Client: The target is a ferredoxin from Myxococcia: MPEWIFYANSSDLAEGGSLCRKFEDEEIAVFRVEGNVYAIENQCPHMGAPLSEGTLEGTTVLCPWHNARFNLHVGSVTSKINCRAALIYTIREVDGVIELEWPPKRRRPRNSH

The starting binder is: SNDYYSDEEYLERTKEDIKQYELMIEEYKNSPLNKEAEEAYQEYVDAYERNKAKGKVDVKEMRRLKRKFFDIIDAAHRLAQ

The predicted pose of the binder on its target:
Amino acid sequence: MPEWIFYANSSDLAEGGSLCRKFEDEEIAVFRVEGNVYAIENQCPHMGAPLSEGTLEGTTVLCPWHNARFNLHVGSVTSKINCRAALIYTIREVDGVIELEWPPKRRRPRNSH
Amino acid sequence: SNDYYSDEEYLERTKEDIKQYELMIEEYKNSPLNKEAEEAYQEYVDAYERNKAKGKVDVKEMRRLKRKFFDIIDAAHRLAQ
């Protein structure tokens, strides 16, 4: 069953900053943009670069090795680089704590019967 | 959004990722870490084939092997700088 687990204190993540932590061998990067937190797989789908070391432009993160661009809301690629969308994780910030939903849920289309 | 709805969907995404990992291996074929990267890659591919044959994914095993591979790729990249 997925549950909310501790990722970091809110004070550990400044506006425009990033953190990276590992959970069961999965590295997860978290960014703060305009007060909100976003969680994305740390290994860039293109060549494995650590996205936590990338540059932010609004809610887009730029991969540090080849400038692949990923939308932090949905993980979609917005650059010409050919690779799959990055995996997005469910994260929340409550009472000064950033929490990760772990393990990630398996999602089904809402219209499945 | 999440990309893993079923064991079959996980395997299809993994198959796609393996193609990309082959490009990573080619990128670092001249690295001192090339042999380690190739061995980790092959271990990952072997696990993929076992899971595919069973029709059931051991997600923890796949994550561990992926992590091992990416640690080597990261090291190879940093050596090349």
């Amino acid at each position: 069953m997925p549950e909310w687990i501790f990722y970091a204190n809110s004070s550990d993540l400044a506006e425009g900053g990033s953190l990276c932590r590992k959970f069961e061998d999965e590295e997860i990067a978290v960014f703060r943009v305009e007060g909100n937190v976003y969680a994305i797989e740390n290994q860039c789908p293109h060549m494995g670069a650590p996205l936590s070391e990338g540059t932010l432009e609004g809610t887009t993160v730029l991969c540090p090795w080849h400038n692949a661009r990923f939308n932090l809301h949905v993980g979609s690629v917005t650059s010409k680089i050919n690779c799959r969308a990055a995996l997005i994780y469910t994260i929340r910030e409550v009472d000064g704590v950033i929490e990760l939903e772990w393990p990630p849920k398996r999602r089904r289309p809402r219209n499945s019967h | 959004s999440n990309d893993y709805y079923s064991d079959e969907e996980y395997l299809e995404r993994t198959k796609e990722d393996i193609k990309q990992y082959e490009l990573m291996i080619e990128e670092y074929k001249n690295s001192p870490l090339n042999k380690e990267a190739e061995e980790a890659y092959q271990e990952y591919v072997d696990a993929y084939e076992r899971n595919k044959a069973k029709g059931k994914v051991d997600v923890k095993e796949m994550r561990r092997l992926k992590r091992k591979f990416f640690d080597i790729i990261d090291a190879a990249h940093r050596l090349a700088q």

Consultant: Every structure and outcome here comes from computation, not from measured binding.

Client: Up, down or flat: how does the binder mutation R13Q affect predicted binding?

Consultant: Down, sharply. Arg13, in helix 1, lies against the target's Arg84 despite their like charges. Glutamine keeps that contact and removes the repulsion, so local chemistry doesn't explain the drop. Farther away, the binder's Arg63 leaves the target's Trp102. The starting design remains the reference, our best so far.

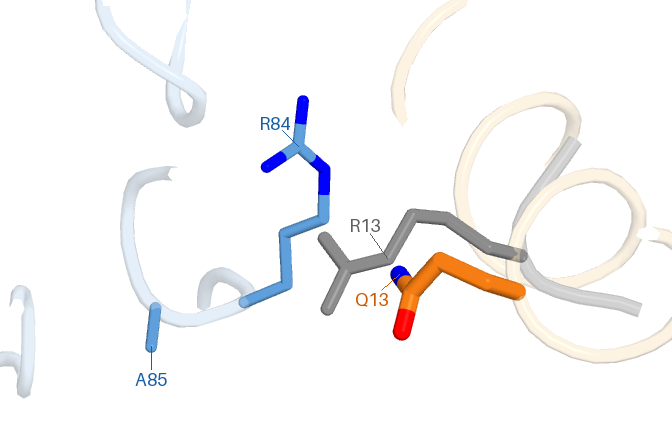
R13Q near the target's Arg84 and Ala85, with the old side chain gray, the new one orange and target residues blue. The close-ups each come from a single predicted structure, whose polar contacts are dashed; only those that persist from model to model count as bonds in the text.

Client: After Q20F, Y21K and D74E, does the binder hold on more or less avidly?

Consultant: Much less avidly, the predictions suggest, and no reliable pose emerges. Gln20 in helix 1 hydrogen-bonds to the backbone of the target's His46, which phenylalanine's side chain cannot do. Tyr21 and Asp74 make little contact, so Q20F is a plausible culprit, though it isn't isolated.

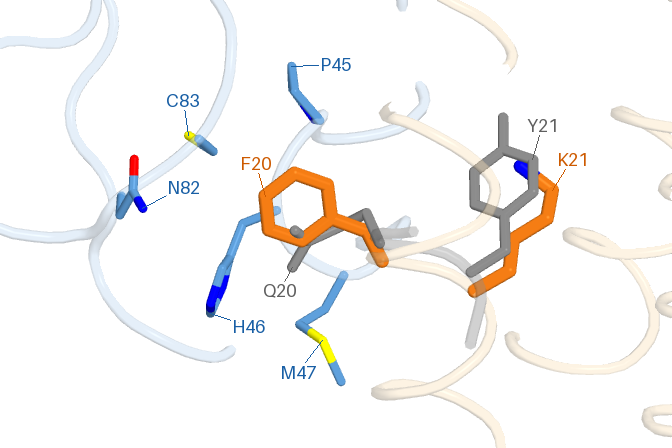
Q20F and Y21K, with the target's His46, Met47 and Asn82.

Client: Will F70Y let the binder engage the target more strongly?

Consultant: Yes, more strongly as modelled, and it becomes the reference. Tyrosine, in helix 3, rests on the target's Gln43 and Gly48 just as phenylalanine does. Its hydroxyl may suit these polar surroundings, but forms no evident hydrogen bond. Elsewhere, the binder's Tyr4 gains a backbone hydrogen bond with the target's Arg106.

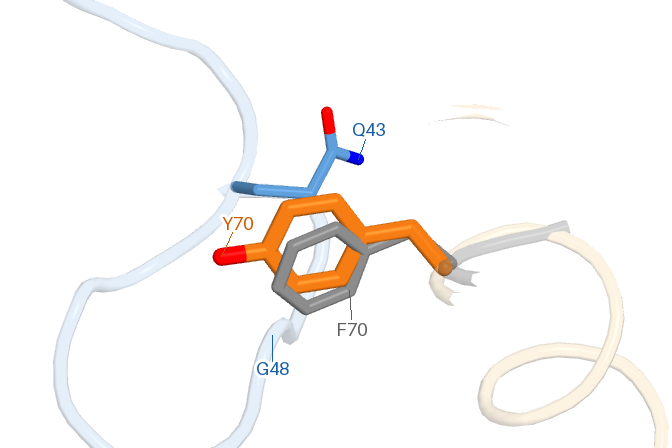
F70Y beside the target's Gln43 and Gly48.

Client: Does a variant with D17T, Q20F and H77D gain or lose affinity?

Consultant: It loses a great deal of predicted affinity and has no dependable pose. All three original side chains make polar links to the target: Asp17 a salt bridge with Arg84, Gln20 its bond to His46, and His77, in helix 3, a hydrogen bond to Trp65. Losing any of them could be responsible.

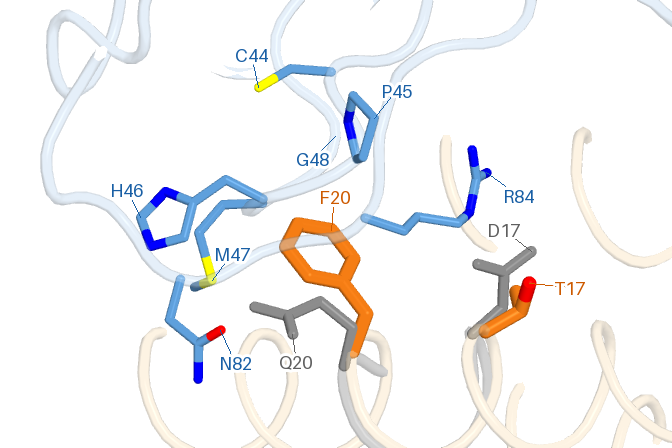
Q20F and D17T laid onto the earlier design's pose, near the target's His46 and Arg84.

Client: Is binding up, down or flat with R13S and D74Q?

Consultant: Far down in the prediction, with a shifted pose. Arg13 in the reference leans on the target's Leu87, while the short serine only grazes Arg84. Gln74, in helix 3, adds a hydrogen bond to the target's Gly48 backbone, but the pair still falls short, perhaps because position 13 needs more reach.

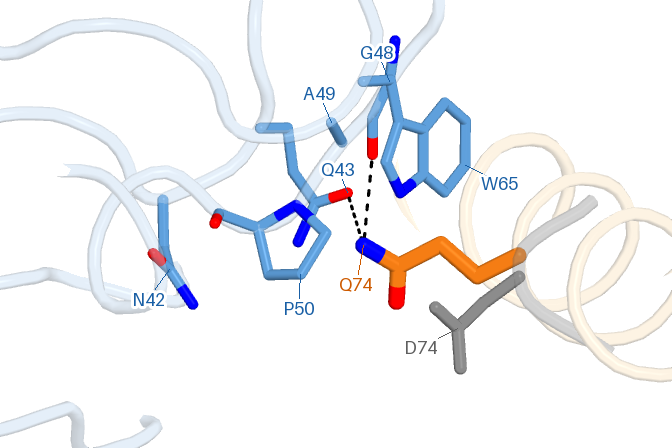
D74Q with the target's Gly48, Pro50 and Trp65.

Client: And S6N, E8D and R63N: more or less avid?

Consultant: Apparently neither; computed binding looks unchanged, so the reference stays. Arg63, in helix 3, has a salt bridge with the target's Glu24 and touches Trp102. Asparagine instead hydrogen-bonds to Glu26, which may be a fair exchange on this acidic patch. The binder's Asn6 gives up a contact with the target's Pro109, and position 8 contributes little either way.

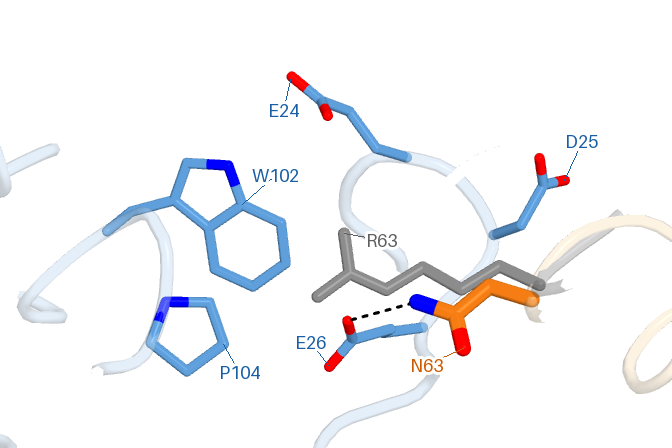
R63N with the target's Glu24, Glu26 and Trp102.

Client: Will E12R, L23I and M24H make the binder engage more strongly?

Consultant: No, far less strongly in the model. All lie in helix 1, where positions 12 and 23 scarcely meet the target. Met24 nestles against the target's Met47. Histidine keeps that contact and adds a hydrogen bond to His46, but the pose shifts. A flexible, nonpolar side chain may fit better here, though this step can't single it out.

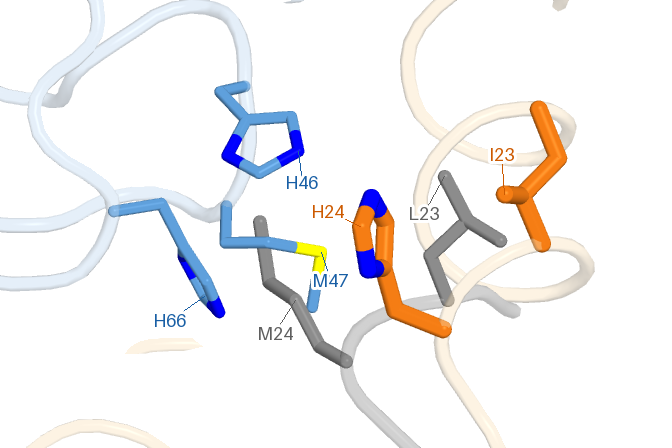
M24H and L23I near the target's His46 and Met47, with the old binder laid onto the new pose.

Client: Does R63Y alone gain or lose affinity against the reference?

Consultant: It is predicted to lose heavily. Tyrosine lies against the target's Asp25 and Glu26 and hydrogen-bonds to Arg106, giving up the Glu24 salt bridge and the Trp102 contact. Since the asparagine variant tolerates those same losses, I'd infer that a bulky ring sits poorly among these acids.

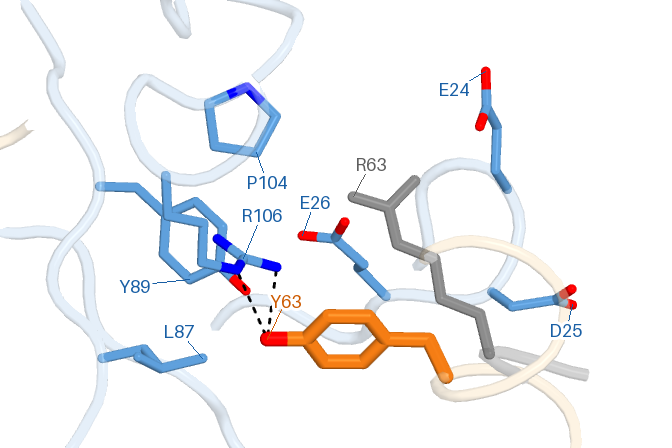
R63Y with the target's Glu24, Asp25, Glu26 and Arg106.

Client: Up, down or flat for N2L with D74R?

Consultant: Up, by the prediction, and both carry forward. Asp74 only brushes the target's Pro50 and Trp65. Arginine lies against both, forms a salt bridge with the target's Glu27, and hydrogen-bonds to the backbone of Asn42 and Gly48. Its length and positive tip probably explain the gain, since position 2, in the N-terminal loop, makes only glancing contact before and after.

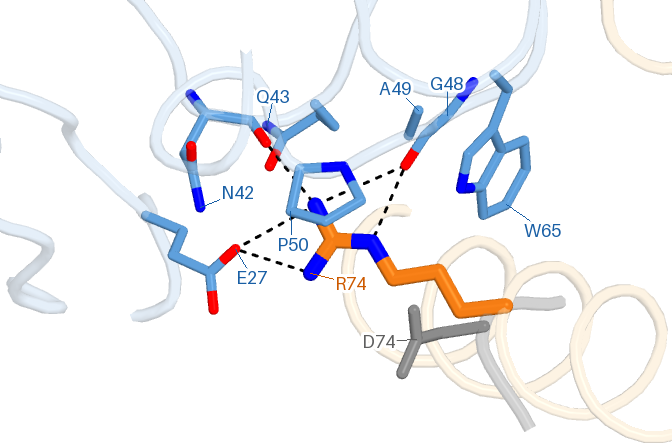
D74R with the target's Glu27, Asn42, Gly48, Pro50 and Trp65.

Client: After Y70H, is binding more or less avid?

Consultant: Neither, it seems; predicted binding holds level, and the reference keeps tyrosine. The smaller histidine loses touch with the target's Gly48 but stays against Gln43 and hydrogen-bonds to it. The two changes may roughly cancel.

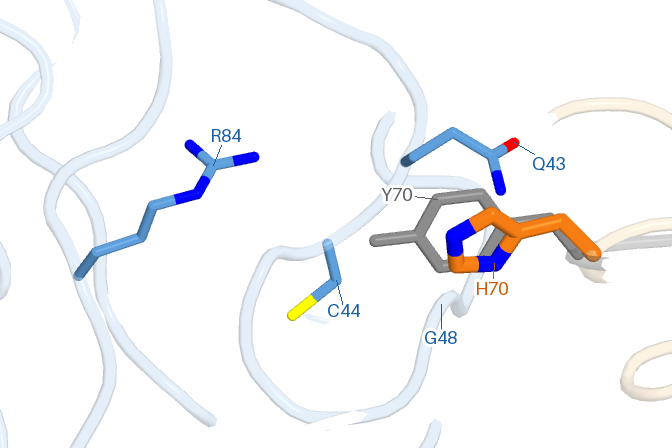
Y70H beside the target's Gln43 and Gly48.

Client: Will R67L, R74Y and H77S strengthen the engagement?

Consultant: No, it is predicted to be much weaker, with no trustworthy pose. Arg67 and Arg74 both pair with the target's Glu27, and His77 bonds to and rests on Trp65. The replacements remove both positive charges and the histidine ring, stripping much of helix 3's grip at once, so the blame can't be divided.

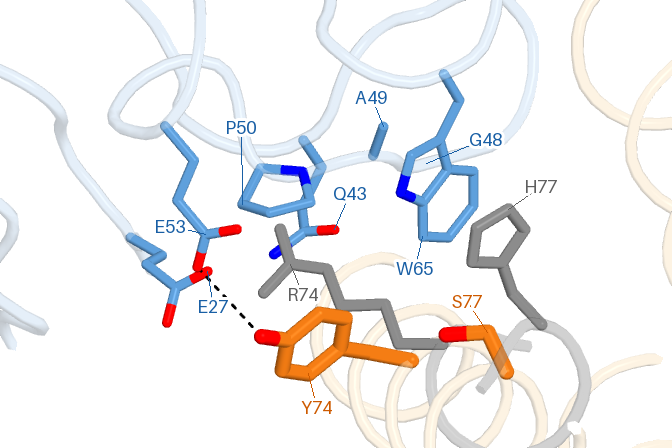
R74Y and H77S with the target's Glu27, Pro50 and Trp65.

Client: Do E9Q, R13Y and I73L gain or lose affinity?

Consultant: They lose a lot of computed affinity. Tyr13 spreads across the target's Arg84, Leu87 and Arg107, while positions 9 and 73 have little contact before or after. However, the binder's Arg63 and Lys66 lose their salt bridges to the target's Glu24 and Glu26. Extra contact in helix 1 may come at the expense of helix 3.

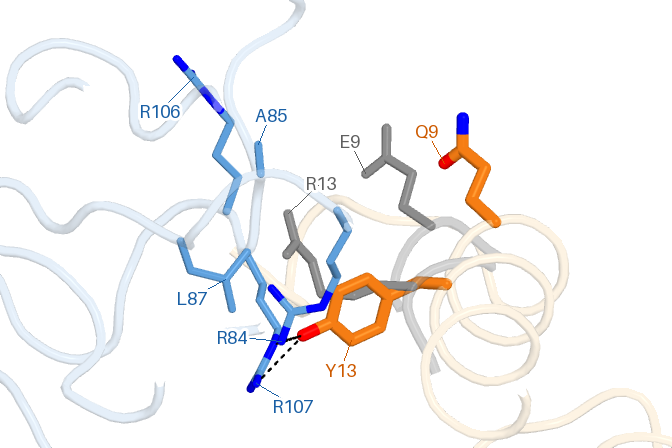
R13Y and E9Q with the target's Arg84, Leu87 and Arg107.

Client: Up, down or flat with S6D, R67M and Y70H?

Consultant: Up in the model, and all three enter the reference. Met67 gives up arginine's salt bridge to the target's Glu27 and hydrogen bond to Gln43, and instead lies along Lys22, Asp25, Glu26 and Glu27. Even charged residues offer nonpolar stems for such packing. Asp6 makes no lasting contact and Y70H alone is neutral, so methionine is the likeliest contributor, although the combination may matter.

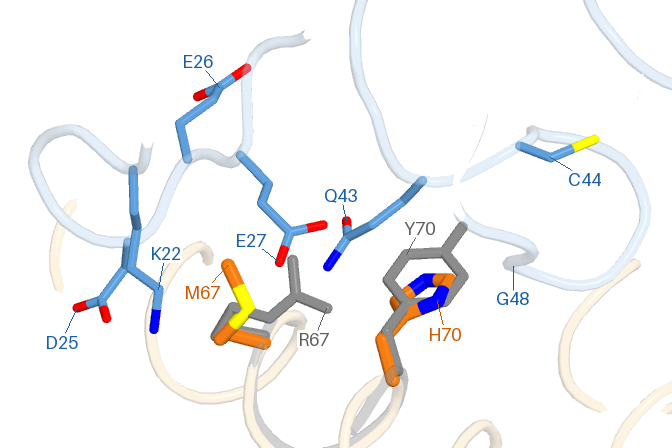
R67M and Y70H with the target's Lys22, Asp25, Glu26, Glu27 and Gln43.

Client: After K66E and I73L, does it bind more or less avidly?

Consultant: Far less avidly, as modelled. Lys66, in helix 3, now pairs with the target's Glu41 while sitting near Arg84. Glutamate pairs with Arg84 and Arg108 instead, but the pose shifts and the binder's Gln20 loses its bond to the target's His46. Position 73 stays marginal. New salt bridges seem a poor bargain if they displace the rest of the interface.

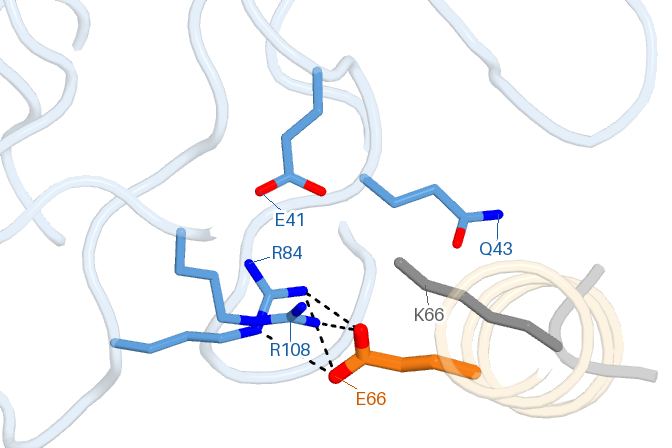
K66E with the target's Glu41, Arg84 and Arg108.

Client: Will Q20V, R63E and R64L let it engage more strongly?

Consultant: No, the prediction is much weaker. Val20 touches the target's Met47 but cannot make the bond to His46. Glu63 puts negative charge where arginine pairs with the target's Glu24 and Glu26, and Leu64 merely settles against Asp25. The pose moves, and the binder's Asp17 parts from the target's Arg84. Either of the first two mutations could plausibly account for this.

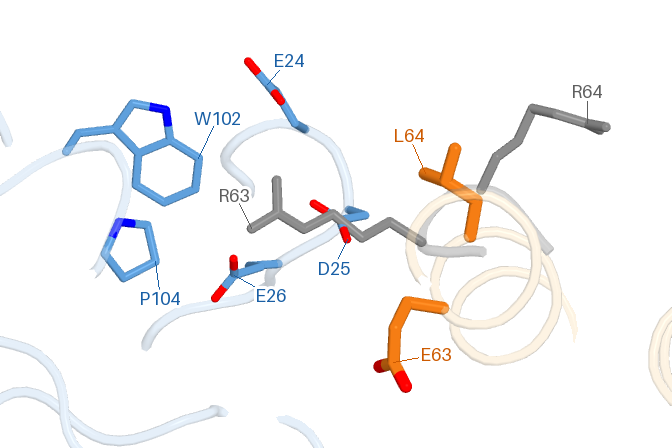
R63E and R64L with the target's Glu24, Asp25 and Glu26.

Client: Does the D3Y, E9Q and R63W variant gain or lose affinity?

Consultant: It loses substantially in the prediction, and the pose changes. Trp63 contacts the target's Asp25, Glu26 and Leu87 but forms no salt bridges. Tyr3, in the N-terminal loop, finds the target's Ile88, and position 9 loses its faint contacts. The result echoes R63Y, though tryptophan isn't tested alone.

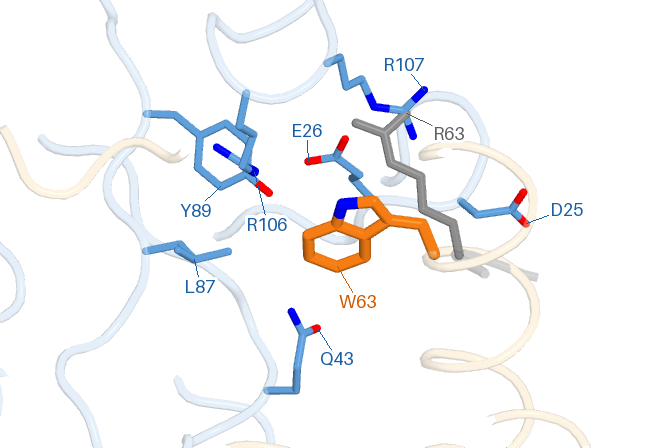
R63W with the target's Asp25, Glu26 and Leu87.

Client: Is R13L up, down or flat?

Consultant: Steeply down, as computed. Arg13 lies against the target's Arg84 and Leu87, whereas leucine keeps no stable contact. The binder's Arg63 also loses the target's Glu24 and Trp102. With glutamine and leucine each faring poorly alone, I'd infer that arginine's long side chain helps seat the whole binder, despite the nearby like charge.

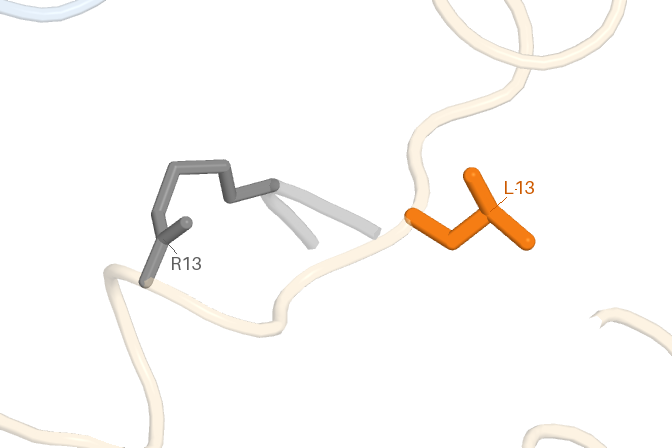
R13L, with the old binder laid onto the new pose and no target residue close enough to draw.

Client: After Y5A, L23V and K66L, is binding more or less avid?

Consultant: Much less avid, the model suggests. In the N-terminal loop, Ala5 trades tyrosine's contact with the target's Pro104 for a backbone hydrogen bond to Arg106. Leu66 forfeits the salt bridge to the target's Glu41, and Val23 loses a faint contact with Met47. The pose shifts, as in the K66E variant, hinting that lysine helps hold it in place.

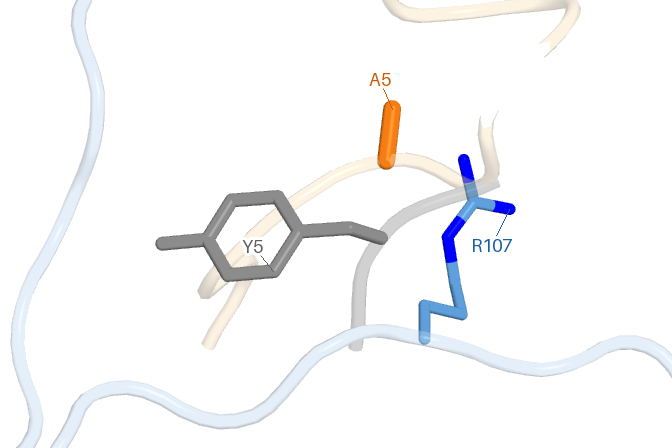
Y5A near the target's Arg107, with the old binder laid onto the new pose.

Client: Which design is best overall?

Consultant: The one carrying N2L, S6D, R67M, F70H and D74R. It is predicted to bind far better than the start, with a confidently modelled interface.

Its sequence is: SLDYYDDEEYLERTKEDIKQYELMIEEYKNSPLNKEAEEAYQEYVDAYERNKAKGKVDVKEMRRLKMKFHDIIRAAHRLAQ

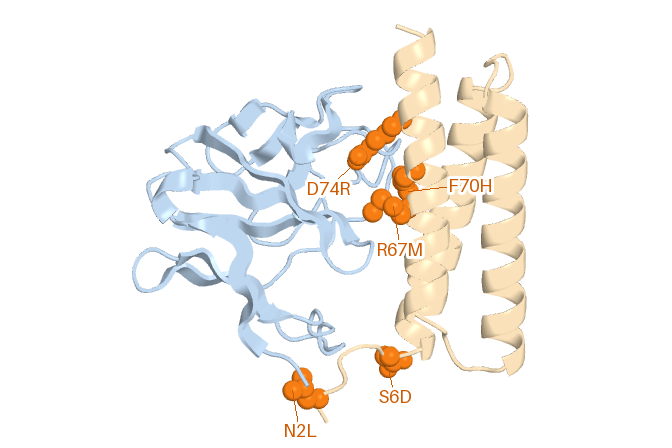
The final complex, with the target pale blue, the binder pale orange and side chains that differ from the start as orange spheres.

Client: So what does this target want from a binder?

Consultant: In helix 3, the predictions favor long, positive side chains facing the target's acids: Arg63 at Glu24 and Glu26, Lys66 at Glu41, and Arg74 at Glu27, where it also reaches backbone groups and Trp65. They favor methionine at 67, a ring with a polar group at 70 against the target's Gln43, and His77 against its Trp65.

In helix 1, they favor keeping Arg13 and Asp17 at the target's Arg84, Gln20 bonded to its His46 backbone, and the binder's Met24 and Glu27 against its Met47. The binder's Tyr4 and Tyr5 add packing around the target's Pro104. Many of these preferences rest on combined mutations, so they are tentative.

The predictions argue against replacing Arg13, placing bulky rings or an acid at 63, putting nonpolar residues at 20, or removing the positive charge at 66. New contacts that pull the binder out of its pose are also best avoided.